# Recognition of PhiA by a 64-residue minibinder

The starting design is a minibinder that rests mainly on the loops and middle helix of its chain against the cell wall protein PhiA from Clonostachys. All structures and outcomes here come from computation, not measurement.

Target: MKLDLLAAVLATASTALAVPAPWEAFKLRAVSDSNAQLNGQFLKAKTGRYYFGPDPSNPVCEGGSQDDGTFYLKDGSVFFYNTNPSVTPQQMFTDRSGMGMGVTGYIDQGSPLPRYAEVTGWAFNIQSRLNIYGNEWYACPHPATNSWSIWVYSPNPNPGHNQGCIKISLERIAASNPLSCTYSK

Starting binder: QDEFDPEGDFEENLRYMLREARRDRRRGRRRRRNPYFDPDDYSEEWMRRFFPEYDDEFFRRVFR

A model of the two together, with the target as the first chain:
Amino acid sequence: MKLDLLAAVLATASTALAVPAPWEAFKLRAVSDSNAQLNGQFLKAKTGRYYFGPDPSNPVCEGGSQDDGTFYLKDGSVFFYNTNPSVTPQQMFTDRSGMGMGVTGYIDQGSPLPRYAEVTGWAFNIQSRLNIYGNEWYACPHPATNSWSIWVYSPNPNPGHNQGCIKISLERIAASNPLSCTYSK
Amino acid sequence: QDEFDPEGDFEENLRYMLREARRDRRRGRRRRRNPYFDPDDYSEEWMRRFFPEYDDEFFRRVFR
């Protein structure tokens, strides 16, 4: 008699090897020497973009609710933390071309992106600051909503035609008890 | 604006690129792509989704 039930379970469990462990989860905190209101805020996400500000993000989470964006890094790509293997990973991208100006958002993994958009090259430096190939961030204010959008550094000081952008860092902070969440498109 | 300025205004660079494309067509040349700033790589739907900062008038000018 052949007992291959364990082998079949292991083959099915191969999708579980693609999910993050909870200790891999982090939040991203703004570091700004020049703006005390922004400094220390945690990055949120909704409708395909990232932001700092008071408006709730309202991701759909298993077992509770979270307001702050919660992420993990795998093979140079940043994803929202989610351990459900049936959920398509939602992946961070940036477009540092003249068309993109460092626009940074998220999209379901495998969705089409403009030719020069980047999904890999993300890393933390020795100060635990998120970057792509060493490039950090502008934060651009949106006074009507008391919020800030983020853009990867580019030569354009006014990315997205925004005024008053300032340079910031995004510091990795370990997430306590992260939930599996899906963020709005 | 008579040349592409990668640190310049987005709309002015786009107008420059469109003017260059018209010149190339009038002279019978194949259109050169500027990989740094190439609107042909973008759909209007994608741009509207990821650039909520831009108003409808901008999109009408850019994607006519």
């Amino acid at each position: 008699m052949k007992l291959d039930l364990l082998a079949a379970v292991l083959a099915t469990a191969s999708t579980a090897l693609a999910v993050p462990a909870p200790w891999e989860a982090f939040k991203l905190r703004a570091v700004s020497d020049s703006n005390a209101q922004l400094n220390g805020q945690f990055l949120k996400a909704k409708t395909g973009r990232y932001y700092f500000g008071p408006d709730p993000s309202n991701p759909v989470c298993e077992g509770g609710s979270q307001d702050d964006g919660t992420f993990y890094l795998k093979d140079g790509s940043v994803f929202f933390y989610n351990t459900n293997p049936s959920v398509t990973p939602q992946q961070m991208f940036t477009d540092r071309s003249g068309m993109g100006m460092g626009v940074t958002g998220y999209i379901d993994q495998g969705s089409p992106l403009p030719r020069y958009a980047e999904v890999t090259g993300w890393a933390f430096n020795i100060q635990s600051r998120l970057n792509i190939y060493g490039n950090e961030w502008y934060a651009c204010p949106h006074p009507a909503t008391n919020s800030w959008s983020i853009w990867v550094y580019s030569p354009n000081p006014n990315p997205g035609h925004n005024q008053g952008c300032i340079k910031i860092s995004l510091e990795r902070i370990a997430a306590s008890n992260p939930l599996s969440c899906t963020y709005s498109k | 604006q008579d040349e592409f300025d990668p640190e310049g205004d987005f709309e002015e660079n786009l107008r420059y690129m469109l003017r260059e494309a018209r010149r190339d067509r009038r002279r019978g040349r194949r259109r050169r792509r500027n990989p740094y700033f190439d609107p042909d790589d973008y759909s209007e739907e994608w741009m509207r989704r990821f650039f909520p900062e831009y108003d409808d008038e901008f999109f009408r000018r850019v994607f006519r």

Binder F10, F37, P39, Y42 and M47 gather around M99 in a target loop. Binder W46, F50 and F51 cover a nonpolar patch that includes target F93, V103, I107 and W151. Two salt bridges join binder D41 to target R115 and binder E53 to target R49. Each mutant is made from, and compared with, the best design so far, called the incumbent. Swaps always refer to the binder.

## 1. P6A, F51W, E53M

The modelled interaction gets much weaker, and no reliable pose emerges. Of these loop residues, P6 has no lasting contact, F51 lies against target G100, V103 and W151, and E53 pairs with target R49. Tryptophan may crowd the site, and methionine cannot form the salt bridge.

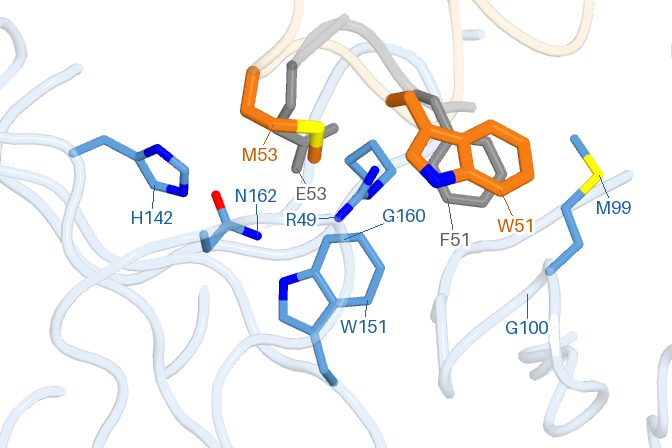
F51W and E53M near target R49, G100 and W151, with old side chains gray, new ones orange and target residues blue. The close-ups each come from a single predicted structure, whose polar contacts are dashed; the discussion ignores those that don't recur across predictions.

## 2. R49S, E53D, D56Y

Predicted binding falls sharply, leaving the placement uncertain. Binder R49, in helix 2, only grazes the target, and D56 in helix 3 makes no steady contact. Aspartate keeps the charge of E53 but is one carbon shorter, perhaps too short to reach target R49.

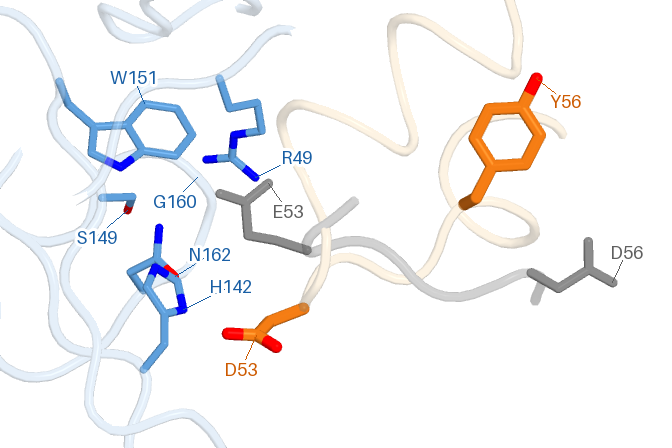
E53D and D56Y with target R49, H142 and W151.

## 3. E7R, Y36W, R49M

This mutant is far weaker in the model and has no dependable pose. Loop residue E7 is free of the target and binder R49 nearly so. Y36 bonds to target G98 backbone to backbone, which tryptophan could also do, so the contacts do not explain the loss.

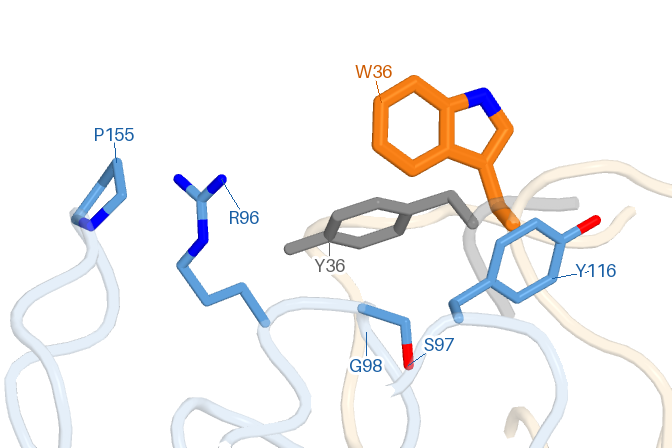
Y36W beside target S97, G98 and Y116.

## 4. E7D, P39F, F50I

A large drop in the modelled interaction follows, with no trustworthy pose. E7 has no partner, but loop residue P39 touches target M99, and F50 in helix 2 covers target G48, F93 and I107. Branched isoleucine may replace that flat ring poorly, while losing proline may loosen the loop.

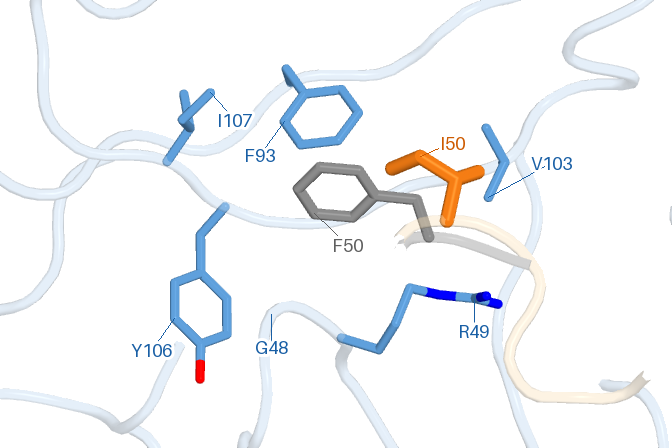
F50I among target G48, F93 and I107.

## 5. E3R, D40E, F50Y

The modelled interaction gets stronger. Loop positions 3 and 40 make no steady contact before or after. Y50 retains the packing on target G48 and F93 and the backbone hydrogen bond to target R49. It gives up I107 but gains a hydrogen bond to the backbone of target Y106. The added hydroxyl is the likeliest cause, though it is not tested alone. All three swaps pass into the new incumbent.

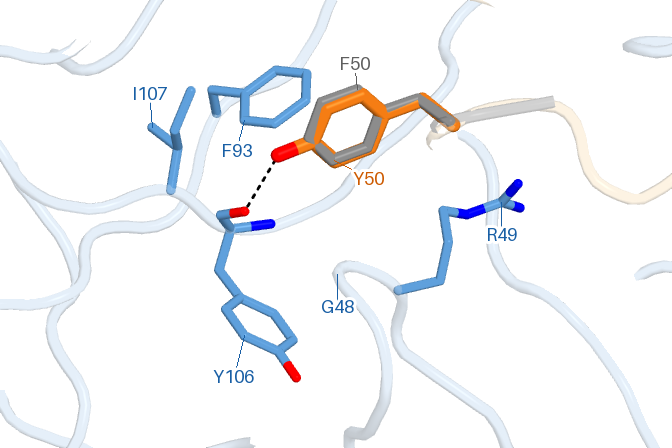
F50Y with target G48, F93 and Y106.

## 6. D38E, E53A, Y54M

Computed binding is much poorer, and the pose is unresolved. Among these loop residues, D38 only brushes target M99 and R115. Alanine removes the charge that E53 offers target R49 and the length it lays on H142 and W151. Methionine removes the Y54 ring from target G160 and H161, so two neighboring supports probably go together.

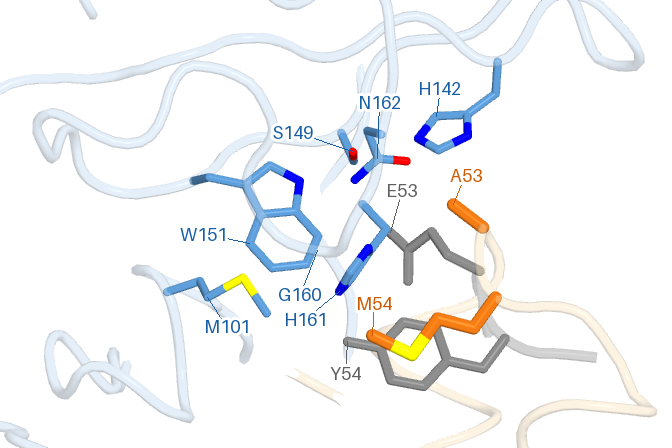
E53A and Y54M near target H142, W151, G160 and H161.

## 7. F10Y, P35R, M47Q

The predicted interaction weakens greatly, with no convincing placement. F10 in helix 1 and M47 in helix 2 both touch target M99, whose nonpolar side chain may dislike more polar neighbors. Loop residue P35 rests on target Y116, and arginine there might be repelled by nearby R115.

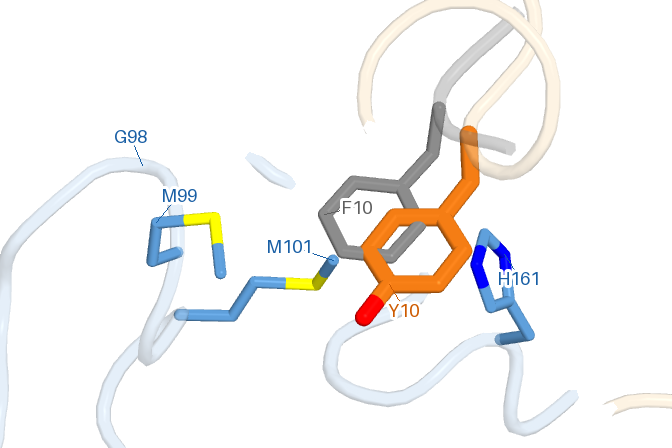
F10Y near target M99, M101 and H161, with the mutant laid onto the earlier design's pose.

## 8. Y36F, D41N, Y42W

Here the model gives a far weaker interaction and no settled pose. Phenylalanine could preserve the backbone bond of Y36, but the other two loop swaps remove specific chemistry. Neutral asparagine cannot form a salt bridge with target R115, and tryptophan lacks the hydroxyl that Y42 offers target D95 and S97.

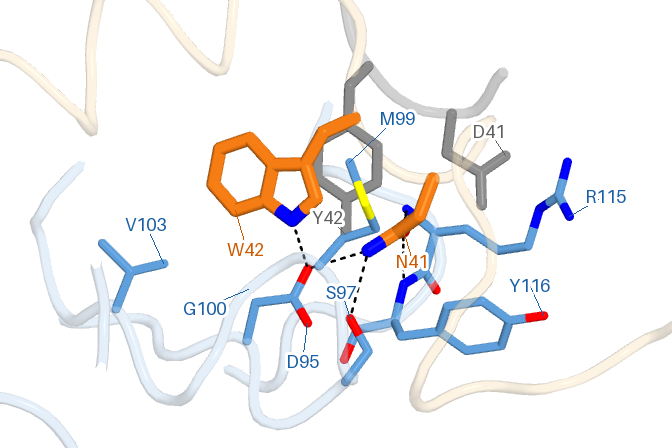
Y42W and D41N with target D95, S97 and R115.

## 9. F37Y

This single swap weakens the modelled interaction. In its loop, F37 touches target G98 and M99, whereas Y37 keeps only G98. Binder M47 also loses M99. The hydroxyl finds no bonding partner on the target and appears to disturb the packing around that methionine.

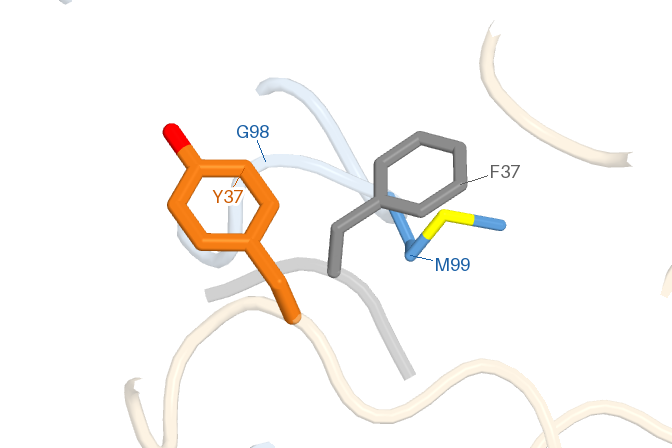
F37Y beside target G98 and M99.

## 10. Y42Q, F51Y, E53A

Predicted binding declines, and the pose shifts. Y51 gains hydrogen bonds to the backbone of target M99 and G100, but Q42 keeps none of the tyrosine's contacts. A53 trades the salt bridge for packing on target H161 and N162. Binder P6 replaces Y36 in bonding to target G98. The new bonds seem not to repay the lost ones.

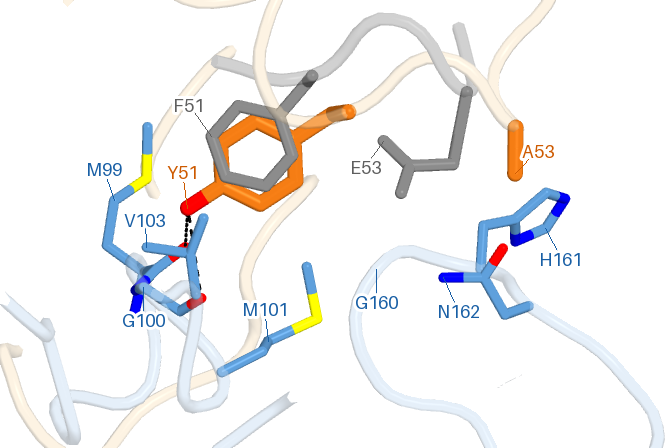
F51Y and E53A near target M99, G100, H161 and N162.

## 11. N34S

The modelled interaction gets weaker. Loop residue N34 has no steady contact, and serine just grazes target Y116. Binder R33 and D41 gain hydrogen bonds, but P35 leaves target Y116 and P39 leaves target M99. The swap probably acts through loop shape, exchanging packing for polar contacts.

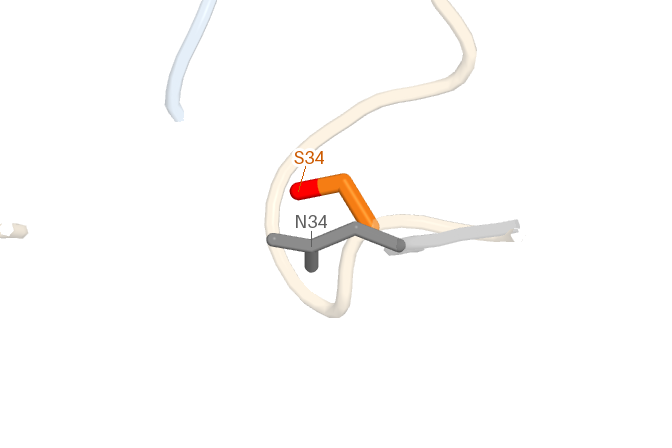
N34S, with no target residue close enough to be drawn.

## 12. R33Q, Y36L, Y42F

Binding is predicted to be weaker. Of these loop swaps, Q33 removes a positive charge near target R115, and L36 bonds to the backbone of both G98 and M99. F42 still packs on target M99 and P114 but cannot hydrogen-bond to D95 and S97. That missing hydroxyl plausibly outweighs the gains.

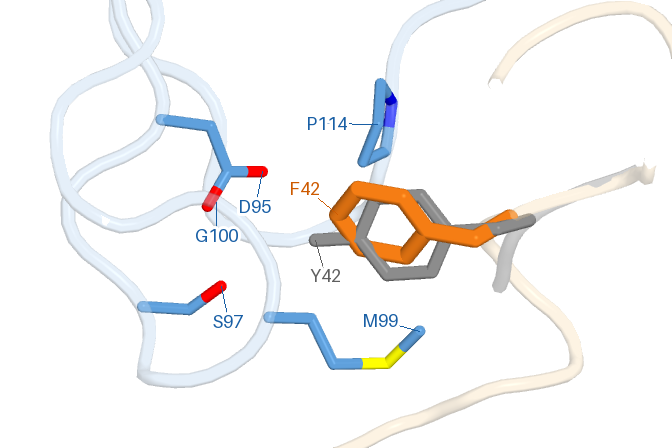
Y42F with target D95, S97, M99 and P114.

## 13. F63Y

The modelled interaction strengthens. Position 63, in helix 3, has no steady target contact with either ring, so contacts do not account for the gain. An effect on the binder's own fold is possible. Y63 is carried forward in the new incumbent.

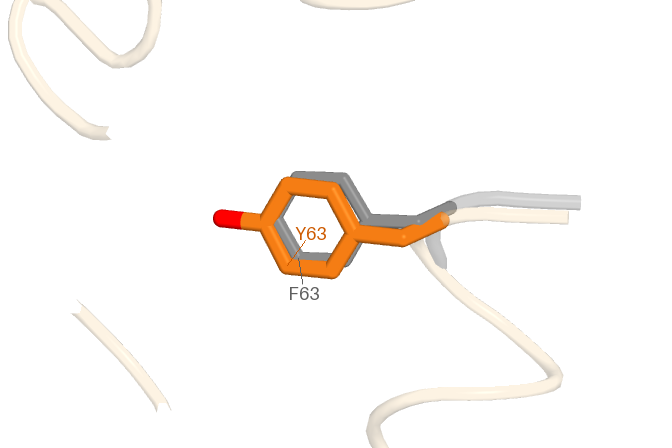
F63Y, with no target residue near enough to be shown.

## 14. D2E, N34S, F37Y

The computed interaction is much weaker. Loop position 2 stays clear of the target, S34 grazes target R115 and Y116, and Y37 retains only glancing contact. Binder F4 and M17 arrive at target M99 as P39 and M47 leave it, and Y36 loses its backbone bond to target G98. The loop appears to have slipped.

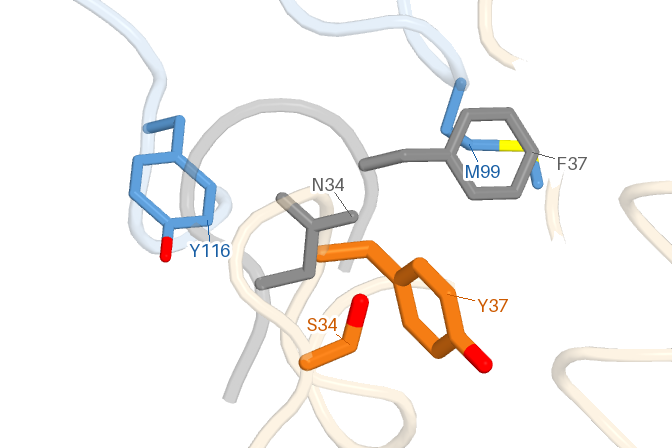
F37Y and N34S near target M99 and Y116, with the old binder laid onto the new pose.

## 15. N34S, F37Y, F59Y

A weaker modelled interaction results. Neither S34 nor Y59, in helix 3, holds the target, and Y37 leaves target G98 and M99 to brush R115. Binder P35 and P39 lose their packing and Y36 its backbone bond, again suggesting a displaced loop.

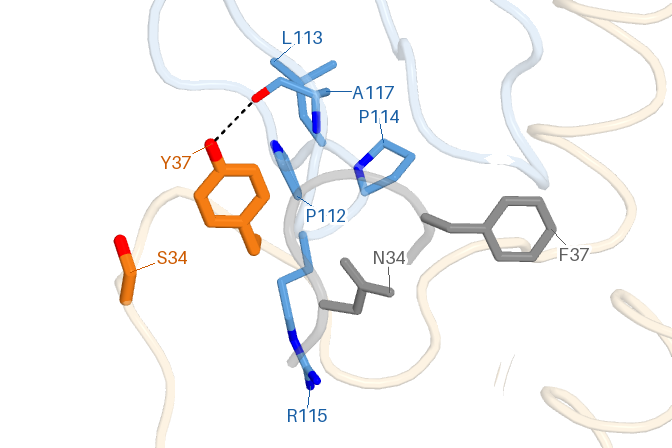
F37Y and N34S near target P114 and R115, with the old binder laid onto the new pose.

## 16. N34S, F37Y, S43N

Predicted binding drops steeply. Loop position 43 remains without a partner, S34 gains a backbone hydrogen bond to target R115, and Y37 makes only slight contact. As in mutant 14, binder F4 and M17 replace P39 and M47 on target M99, and the bond from Y36 to target G98 is lost.

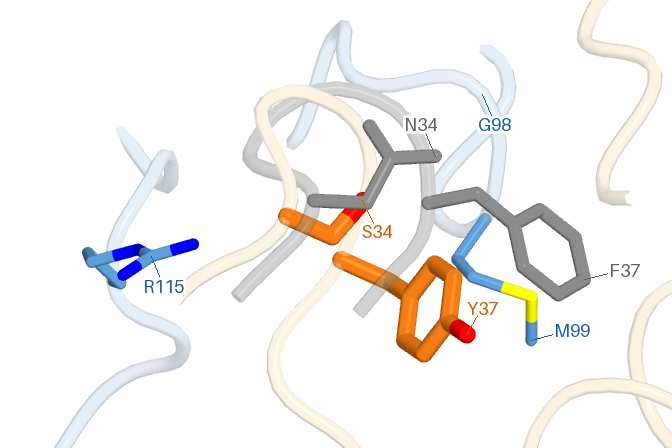
F37Y and N34S with target G98, M99 and R115.

## 17. R31P, N34S, F37Y

The modelled interaction gets stronger. Loop position 31 has no steady contact as arginine or proline. S34 makes a backbone hydrogen bond to target Y116, while Y37 only skims M99 and Y116. Binder F4 and M17 reach target M99 as F10 and P39 leave it, and P35 comes off target Y116. Unlike in mutants 14 to 16, Y36 keeps its bond to target G98. Proline restricts the backbone and may hold the loop in a shape that suits the other two swaps, although it is never tried alone. All three are kept.

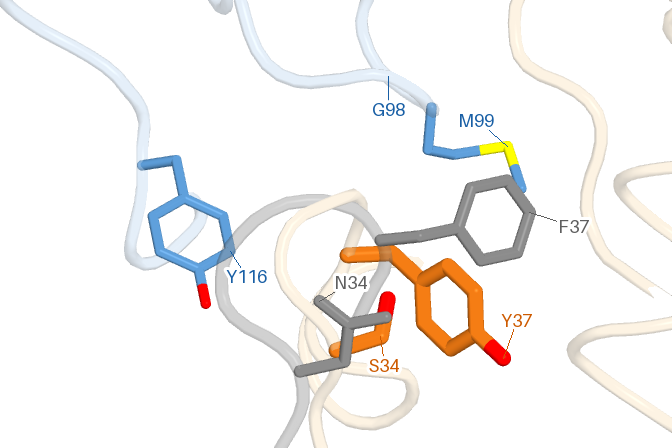
F37Y and N34S beside target G98, M99 and Y116.

## What PhiA asks of a binder

Mutant 17 is the best design overall, carrying E3R, R31P, N34S, F37Y, D40E, F50Y and F63Y. Its interface is confidently predicted, and its modelled interaction is far stronger than that of the start.

Final binder: QDRFDPEGDFEENLRYMLREARRDRRRGRRPRRSPYYDPEDYSEEWMRRYFPEYDDEFFRRVYR

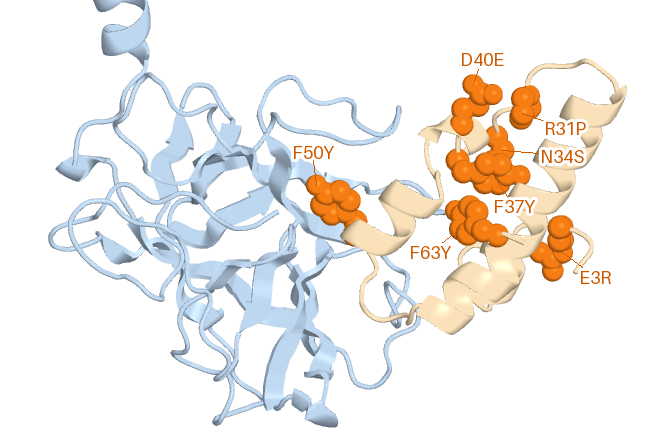
The final complex, with the target pale blue, the binder pale orange and side chains that differ from the start as orange spheres.

The predictions favor nonpolar cover for target M99, here from binder F4, L14, M17 and Y42, along with a loop that presents the backbone of position 36 to target G98. Aromatic rings at binder positions 10, 46, 50 and 51 cover target M101, F93, V103 and W151. Tyrosine suits positions 42, 50 and 54, where it finds hydrogen-bond partners in target D95 and S97, the Y106 backbone and the G160 backbone, respectively. Acidic side chains meet the target's arginines, with E53 at R49 and D38 and D41 near R115.

The models disfavor every mutant that replaces Y42, F51 or E53, though always alongside other swaps. They also disfavor changes that pull Y36 off target G98 or give up packing on M99 without replacing it. N34S and F37Y each weaken predicted binding alone and are favored only with R31P, so swaps in this loop are best judged together.